The target is a bacterial PPC domain-containing protein.

Target sequence: MYKKTKEGIIIGRIGYGEDLLTALLQVAKKENITLAKVEAIGALQRATIFYYHQDIKKYESVRFHEPMEIISLLGNISIKDGEPMVHAHVSLGNSKGELFGGHLASESIVFACEFMIFPLSGVSLERRLDDKTGLFLWDIK

Starting nanobody, numbered sequentially along the chain: QVQLVESGGGLVQVGGSLRLSCVVSGSDVDLPIMGWYRQAPGKRREMVADITSDGTTKYAGSVKGRFTISRDNAKKTSYLQMNNVKPEDTGVYYCRLLIPDFYWGQGTQVTVSS

This is the structural model for those sequences.
Amino acid sequence: MYKKTKEGIIIGRIGYGEDLLTALLQVAKKENITLAKVEAIGALQRATIFYYHQDIKKYESVRFHEPMEIISLLGNISIKDGEPMVHAHVSLGNSKGELFGGHLASESIVFACEFMIFPLSGVSLERRLDDKTGLFLWDIK
Amino acid sequence: QVQLVESGGGLVQVGGSLRLSCVVSGSDVDLPIMGWYRQAPGKRREMVADITSDGTTKYAGSVKGRFTISRDNAKKTSYLQMNNVKPEDTGVYYCRLLIPDFYWGQGTQVTVSS
């Protein structure tokens, strides 16, 4: 559920019980977003994040089976293999005020979330495999 | 190097059945959500089905009641059972893995003949 500002900024909420990552992807696809900045705050009923082990080039998942505050979600939206991709990191706070962070993954279930998406124009970026990191990164030429 | 390999596509008659599978290799994480998408000629990829790590499913309205998604977490494999197929089910079927980056398989062709 979202609106556009005069400047073209998308402002909205992710519904209770929705998957945060897939909901943002759905907005990006519906609005034909090819490049954007994304931010959000709110709370999750439960969360999944990933950590990338640079030496072995593999992700490790970390799951939180408790409510978590979304202290920050910062990311971008760009095209990978012809489809929009949301690449976001989150900082999550527990009931004791301890902070945990990583790559936002699916199965992060919203309690309440307000987001903003800032579409960008005039530049075309795609993600390509980077051999040094093993990650799909922006192909900046 | 995460790789997704689809198999099980082919020619199937209207009303028939087909089972697709997708094996994920090169990842040692728990795979949170796995999905199947399809693309008819000249159209965008569309969601067919998603399944969470604990087995919760979601289907496109056009396939609900006819297709069943399942997964084997130990084998890192998802399955799409396609029953009572229709001509509009023709297309390339892709499995999708959503970890921080998107991963797609190369796709498997399903052709529904009358």
């Amino acid at each position: 559920m979202y609106k556009k500002t005069k400047e073209g900024i998308i402002i909205g909420r992710i519904g209770y019980g929705e998957d945060l990552l897939t909901a943002l992807l759905q907005v990006a696809k519906k609005e034909n977003i090819t490049l954007a900045k994304v931010e959000a705050i709110g709370a999750l009923q439960r969360a999944t994040i990933f950590y990338y082990h640079q030496d072995i080039k593999k992700y490790e998942s970390v799951r939180f089976h408790e409510p978590m505050e979304i202290i920050s979600l910062l990311g971008n939206i760009s095209i990978k293999d012809g489809e929009p991709m949301v690449h976001a990191h989150v900082s999550l706070g527990n009931s004791k005020g301890e902070l945990f962070g990583g790559h936002l993954a699916s199965e992060s279930i919203v309690f309440a979330c307000e987001f903003m998406i800032f579409p960008l124009s005039g530049v075309s970026l795609e993600r390509r495999l980077d051999d040094k990191t093993g990650l799909f990164l922006w192909d900046i030429k | 190097q995460v790789q997704l390999v689809e198999s099980g596509g082919g020619l199937v008659q209207v009303g028939g059945s087909l089972r697709l599978s997708c094996v994920v290799s090169g990842s040692d994480v728990d795979l949170p959500i796995m999905g199947w998408y399809r693309q008819a000629p000249g159209k965008r990829r569309e969601m067919v089905a998603d399944i969470t790590s604990d087995g919760t499913t979601k289907y496109a309205g056009s396939v609900k009641g006819r297709f069943t998604i399942s997964r084997d977490n130990a084998k890192k494999t998802s399955y799409l059972q396609m029953n009572n197929v229709k001509p509009e089910d023709t297309g390339v079927y892709y499995c999708r893995l959503l970890i921080p980056d998107f991963y797609w398989g190369q796709g498997t062709q399903v052709t529904v003949s009358s």

Every structure and outcome here is a model's plausible estimate, not a measurement.

## Step 1: Pro100

Problem. The binder's Pro100, in CDR3, rests against the target's Phe50, Tyr59 and His103. What does mutating Pro100 to Ile do?

Solution. The mutation is predicted to strengthen binding, and it is kept. Ile100 retains those partners and adds the target's Ala105. A branched hydrocarbon probably fills this largely aromatic patch better than proline's compact ring. Elsewhere, the binder's Ile33 gains packing while Val29 and Pro32 lose some.

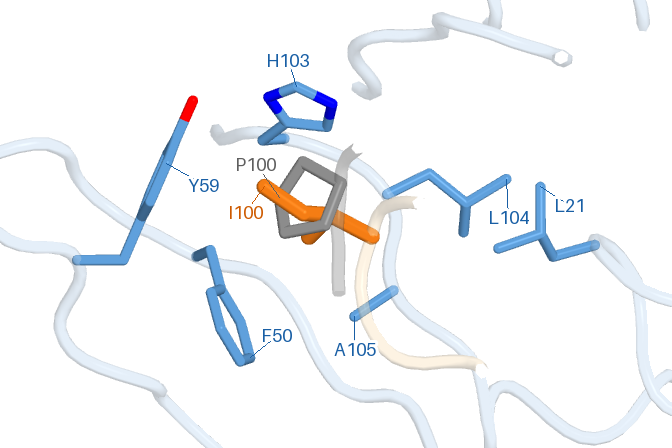
Pro100 to Ile beside the target's Phe50, Tyr59, His103 and Ala105, with the old side chain gray, the new one orange and target residues blue. These views use one predicted model apiece and draw its polar contacts as dashes; some don't hold up in repeat predictions, and the text doesn't count them.

## Step 2: Asp101

Problem. Asp101 in CDR3 touches the target's Met85 and forms a salt bridge with its Lys80. How does Asp101 to Ile compare with the best design so far?

Solution. Computed binding goes down, so Asp stays. Ile101 touches both residues but cannot pair with lysine's positive charge, which is the likely cost. The binder's neighboring Phe102 also loses its packing against them.

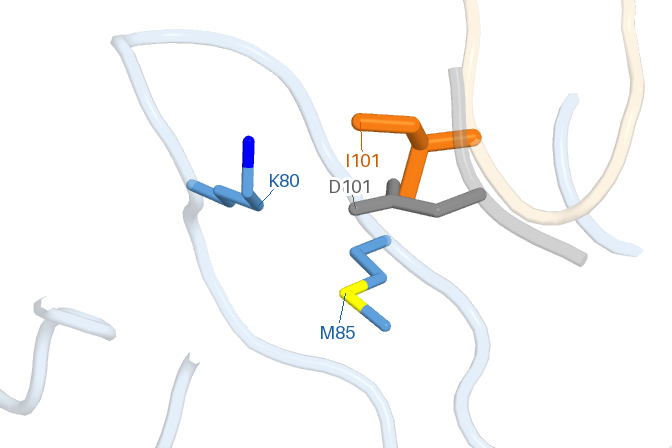
Asp101 to Ile, with the target's Lys80 and Met85.

## Step 3: Leu98

Problem. Leu98 in CDR3 nestles against the target's helical Leu21, Thr22 and Leu25, and also meets Ser106, with which it forms a backbone hydrogen bond. What follows from Leu98 to Tyr?

Solution. The modelled interface deteriorates sharply, and the mutation is dropped. The model cannot place this binder reliably, so no new contacts can be read. A long, rigid ring with a polar tip may not fit the space leucine occupies.

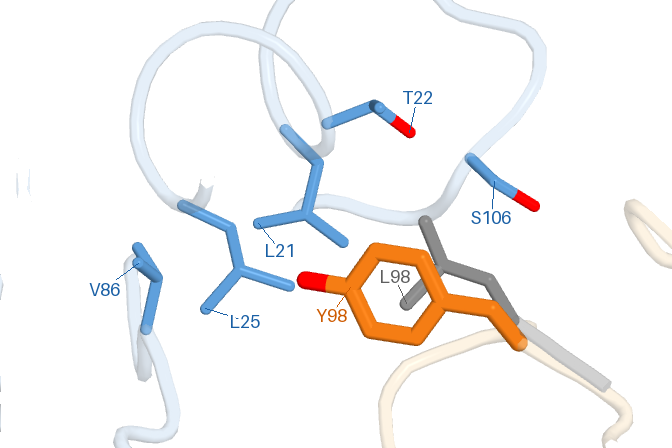
Leu98 to Tyr, with the target's Leu21, Thr22, Leu25 and Ser106.

## Step 4: Leu98

Problem. With the binder's Leu98 still against the target's Leu21, Thr22, Leu25 and Ser106, what about Leu98 to Thr?

Solution. This variant is inferior by the score, and Leu remains. Thr98 preserves the backbone hydrogen bond and most of the packing but no longer reaches Leu25. Together with the tyrosine result, this suggests a site suited to a nonpolar side chain of about leucine's size.

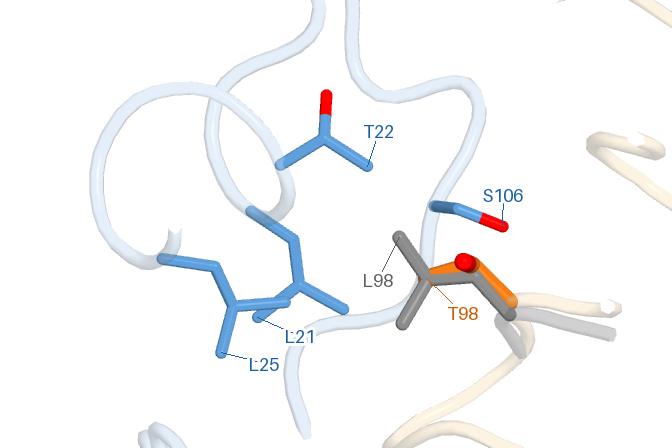
Leu98 to Thr, with the target's Leu21, Thr22, Leu25 and Ser106.

## Step 5: Ile33

Problem. Ile33 in CDR1 lies against the target's Asp19, Ser106 and Glu107. How does Ile33 to Thr fare among these polar neighbors?

Solution. It is predicted to weaken binding and is set aside. Thr33 hydrogen-bonds to Glu107 but gives up isoleucine's packing, and the binder's Leu98 loses touch with the target's Thr22. Polar residues also offer carbon surfaces, and covering them seems to be worth more here than hydrogen bonding.

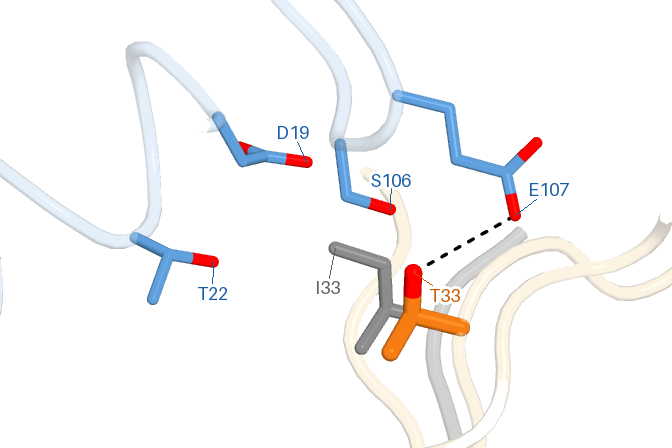
Ile33 to Thr, with the target's Asp19, Ser106 and Glu107.

## Step 6: Ser53

Problem. Ser53 in CDR2 hydrogen-bonds to the target's Glu107 through both backbone and side chain. What is the effect of Ser53 to Thr?

Solution. Computed binding is essentially unchanged, and Ser stays. Thr53 makes the same hydrogen bonds and adds some packing on Glu107. The hydroxyl common to both residues probably matters more than the extra methyl.

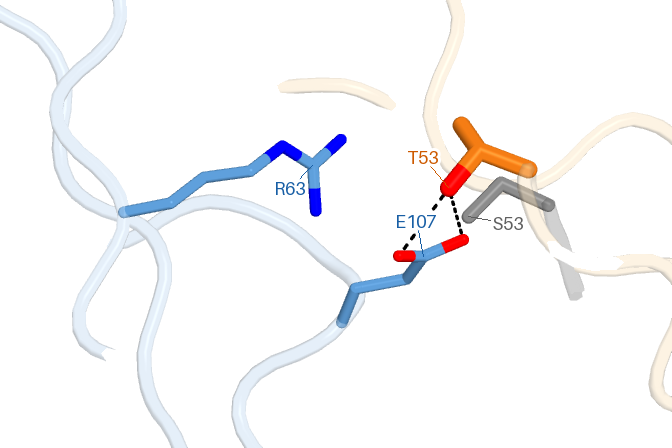
Ser53 to Thr, with the target's Arg63 and Glu107.

## Step 7: Pro32

Problem. Pro32 in CDR1 sits against the target's Ser106 and Glu107. What happens on mutating Pro32 to Leu?

Solution. The modelled interface improves greatly, making this the best design so far. Leu32 keeps Glu107 and trades Ser106 for the target's Phe50, while the binder's Val29 regains the target's Tyr59. Leucine plausibly extends the nonpolar cover over this aromatic patch, and removing proline may also let the loop settle differently.

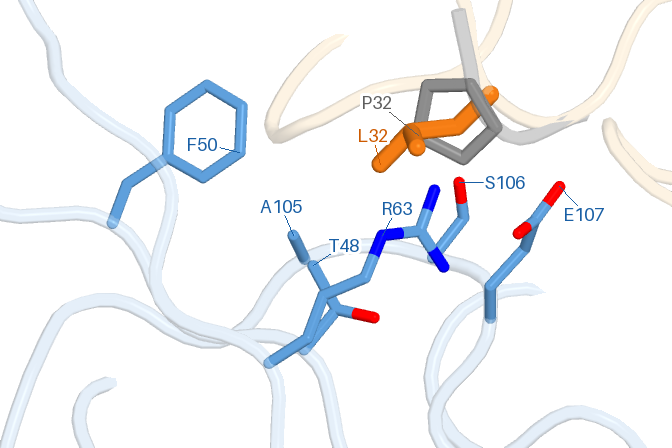
Pro32 to Leu, with the target's Phe50, Ser106 and Glu107.

## Step 8: Arg96 and Ile99

Problem. In CDR3, Arg96 only grazes the target's Thr22, while Ile99 shares a backbone-to-backbone hydrogen bond with the target's Ser106. What results from Arg96 to Ser together with Ile99 to Ser?

Solution. Computed binding falls steeply, and neither mutation is kept. The binder docks differently, with Ser96 making no lasting contact and Ser99 just brushing the target's Phe50. Shrinking both side chains may leave CDR3 poorly supported, but this step cannot apportion the loss.

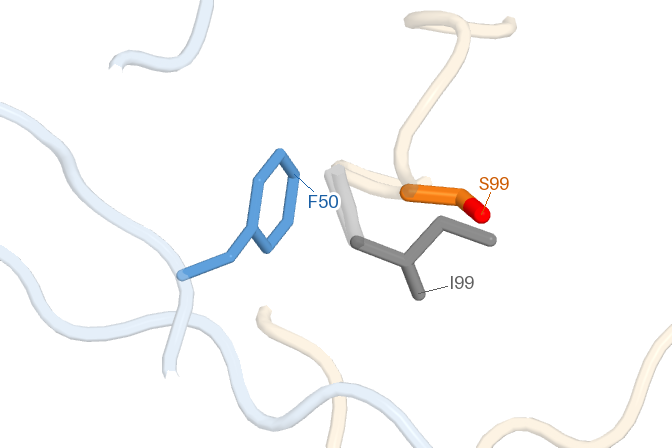
Ile99 to Ser near the target's Phe50, with the old binder laid onto the new pose.

## Step 9: Leu32 and Ile33

Problem. In CDR1, Leu32 contacts the target's Phe50 and Glu107, and Ile33 contacts its Asp19, Ser106 and Glu107. How do Leu32 to Glu and Ile33 to Asn perform together?

Solution. The pair is far inferior by the score and is discarded. No dependable pose emerges. Both nonpolar side chains are gone, and a negative charge near the target's Glu107 could be repelled, although neither mutation can be blamed alone.

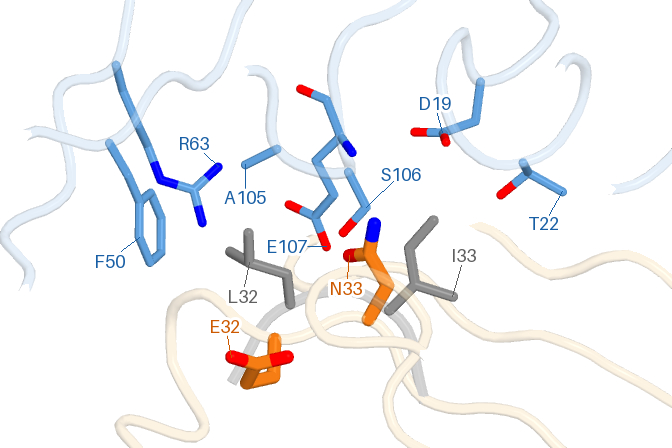
Leu32 to Glu and Ile33 to Asn, laid onto the earlier design's pose near the target's Asp19, Phe50 and Glu107.

## Step 10: Arg96

Problem. The binder's Arg96 has only its faint contact with the target's Thr22. What does Arg96 to Ser do alone?

Solution. Computed binding drops, so Arg is retained. Ser96 has no stable partner, and the binder's Val29 loses the target's Phe50 and Tyr59, while its Arg45 loses a salt bridge to the target's Glu83. Arginine's own contact hardly explains this, so its role may be structural. The larger loss in step 8 suggests that Ile99 to Ser did additional harm.

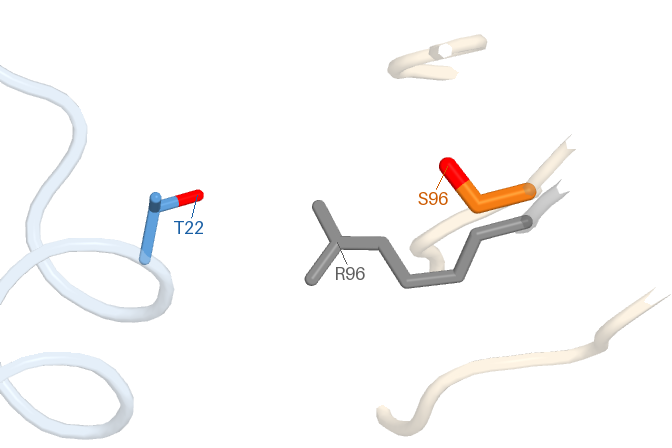
Arg96 to Ser, with the target's Thr22.

## Step 11: Thr52 and Tyr103

Problem. Thr52 in CDR2 leans on the target's Glu107, and Tyr103 in CDR3 scarcely meets its Lys80. What comes of Thr52 to Trp combined with Tyr103 to Leu?

Solution. The combination is superior by the score, and both mutations are carried forward. Trp52 spans Glu107 and the target's Ile109, while Leu103 remains at the fringe of Lys80. The broad indole ring covering more nonpolar surface is a plausible explanation, but neither mutation is tested alone.

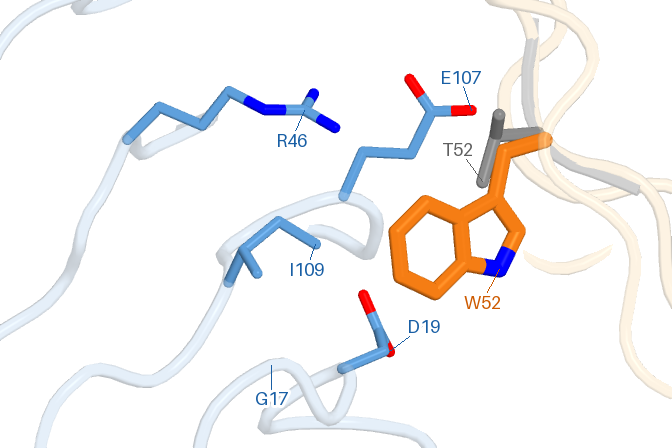
Thr52 to Trp, with the target's Glu107 and Ile109.

## Step 12: Asp101 and Phe102

Problem. In CDR3, Asp101 pairs with the target's Lys80 and touches Met85. Phe102 lies among the target's Leu25, Lys80, Glu83, Pro84 and Met85, with a backbone hydrogen bond to Lys80. What is the outcome of Asp101 to Ala plus Phe102 to Thr?

Solution. The modelled interface deteriorates, and both original residues stay. Ala101 keeps only Met85, and Thr102 hardly reaches Leu25. Losing the salt bridge and the ring's packing could each contribute, in unknown shares.

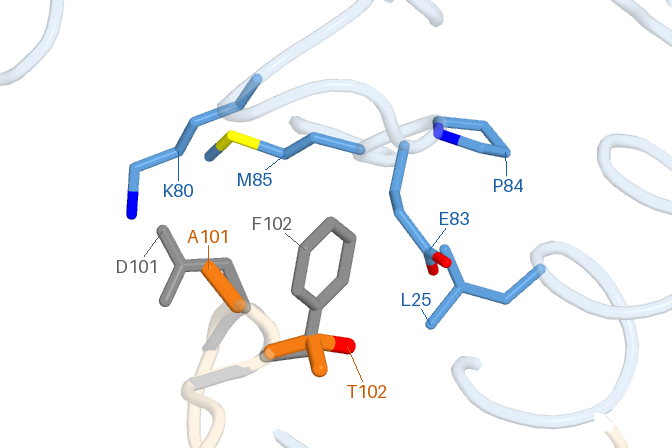
Asp101 to Ala and Phe102 to Thr, with the target's Leu25, Lys80, Glu83, Pro84 and Met85.

## Step 13: Ile33

Problem. The binder's Ile33 still covers the target's Asp19, Ser106 and Glu107. How does Ile33 to Val compare?

Solution. The two are about level by the score, and Ile stays. Val33 lets go of Asp19 but holds Ser106 and Glu107. Since the similarly sized threonine fared worse, nonpolar character appears to count for more than length.

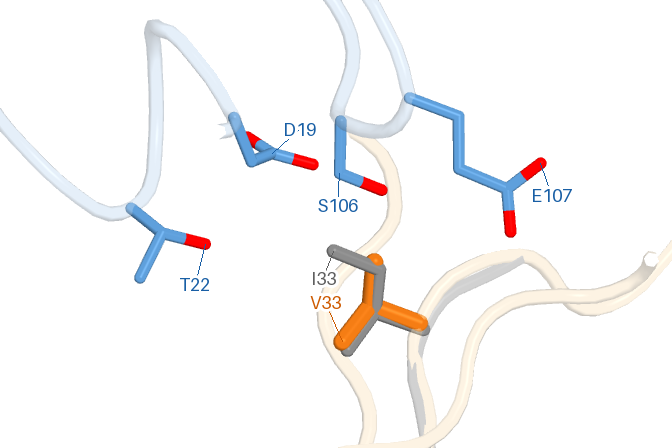
Ile33 to Val, with the target's Asp19, Ser106 and Glu107.

## Step 14: Leu32

Problem. In the best design so far, the binder's Leu32 packs against the target's Glu107. What does Leu32 to Arg do?

Solution. The mutation is predicted to weaken binding and is not adopted. Arg32 forms a salt bridge with Glu107 but also lies against the target's like-charged Arg63. The binder's Asp30 gains a salt bridge to Arg63, yet its Asp28 loses one to the target's Lys58, and its Val29 leaves Phe50 and Tyr59. Repulsion and a disturbed CDR1 probably outweigh the new pairings.

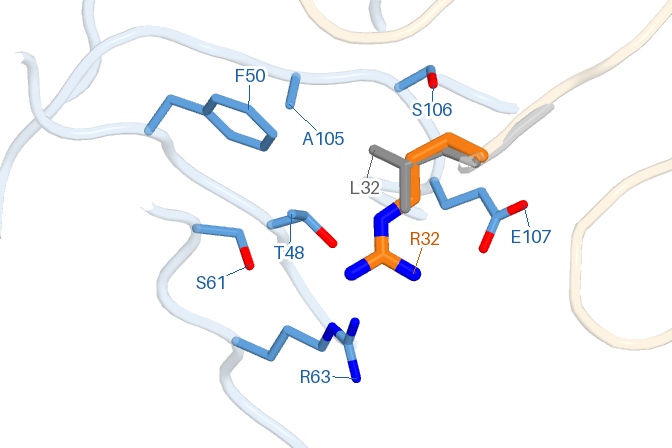
Leu32 to Arg, with the target's Phe50, Arg63 and Glu107.

## Step 15: Leu32

Problem. Starting again from the binder's Leu32 against the target's Glu107, what follows from Leu32 to Ser?

Solution. Computed binding goes down a long way, and Leu is kept. Ser32 only skims the target's Ser106 and Glu107, and the binder's Asp28 and Val29 lose the same partners as before. Serine may be too small and polar to hold the loop against the target.

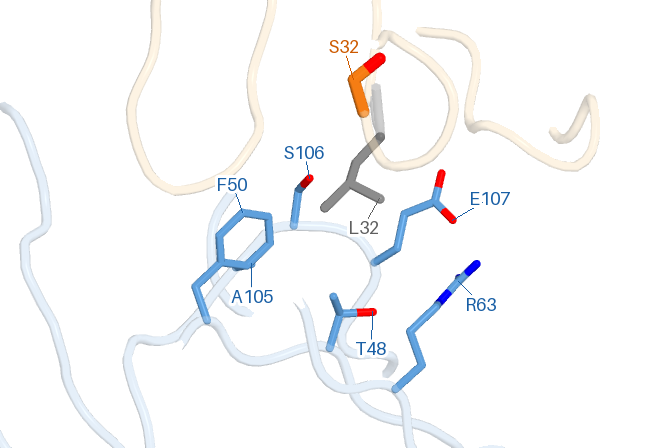
Leu32 to Ser, with the target's Phe50, Ser106 and Glu107.

## Step 16: Ile99

Problem. Ile99 in CDR3 now touches the target's Phe50 and keeps its backbone hydrogen bond with Ser106. What is the effect of Ile99 to Leu?

Solution. The modelled interface holds about steady, so Ile remains. Leu99 reproduces both interactions. The hydrogen bond needs no particular side chain, and either isomer seems to supply enough hydrocarbon for Phe50.

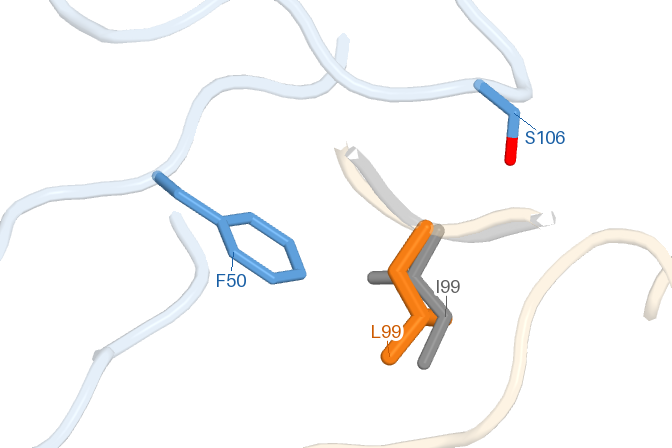
Ile99 to Leu, with the target's Phe50 and Ser106.

## Step 17: Leu32

Problem. The binder's Leu32 rests on the target's Glu107. How does Leu32 to Trp fare?

Solution. It is predicted to weaken binding greatly and is discarded. Despite its bulk, Trp32 makes only glancing contact with the target's Ser106 and Glu107, and the binder's Asp28 and Val29 again lose their partners. Across all the variants here, a medium-sized, flexible, nonpolar side chain seems to seat CDR1 best.

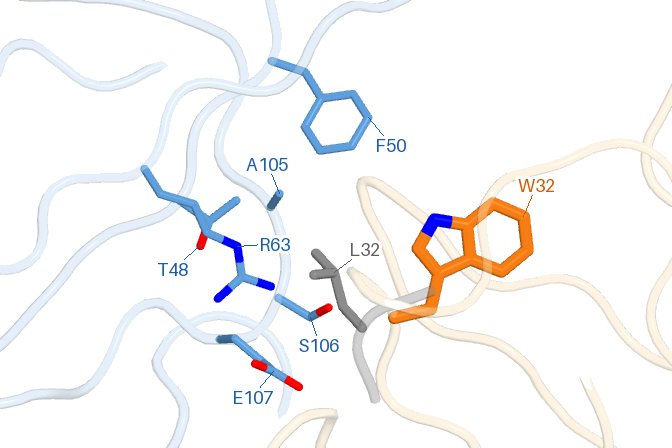
Leu32 to Trp, with the target's Phe50, Ser106 and Glu107.

## The resulting design

The best design overall comes from step 11 and carries Pro32 to Leu, Thr52 to Trp, Pro100 to Ile and Tyr103 to Leu. It is far superior to the start by the score, and its interface is predicted with confidence.

Final sequence: QVQLVESGGGLVQVGGSLRLSCVVSGSDVDLLIMGWYRQAPGKRREMVADIWSDGTTKYAGSVKGRFTISRDNAKKTSYLQMNNVKPEDTGVYYCRLLIIDFLWGQGTQVTVSS

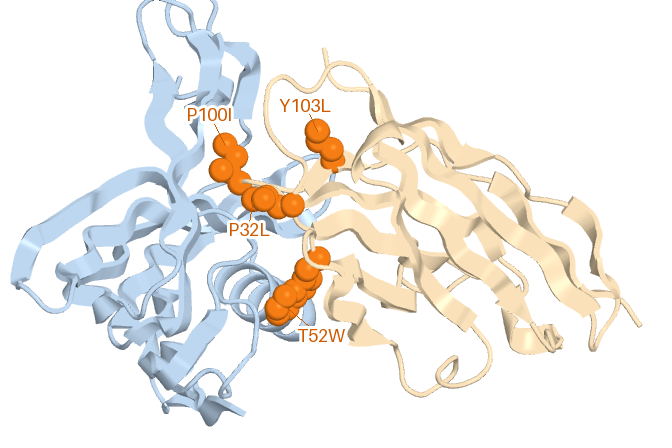
The whole final complex, with the target pale blue, the binder pale orange and the side chains that differ from the start as orange spheres.

## What this target wants

The predictions favor aliphatic side chains at the center of the interface. The binder's Leu98 fits the target's Leu21, Thr22 and Leu25, while Ile100 and either Ile or Leu at 99 cover the patch around the target's Phe50. In CDR1, Leu is preferred at 32, apparently helping to keep Asp28 and Val29 engaged, and Ile or Val suits 33.

Around this center, the predictions favor Asp101 opposite the target's Lys80, Ser or Thr at 53 for its Glu107, and Arg96 despite its slight contact. Phe102 beside the target's Leu25 and Met85, and Trp52 over its Ile109, also look useful, though their support comes from paired mutations. The untested framework residues Arg44, Arg45 and Trp104 add contacts around the target's Lys29 and Glu83.

The predictions argue against large aromatic rings at binder positions 32 and 98, small polar residues at 32, 33 or 98, a positive charge at 32 beside the target's Arg63, and removing the charge at 101. A new hydrogen bond or salt bridge is unlikely to pay here if it costs existing packing.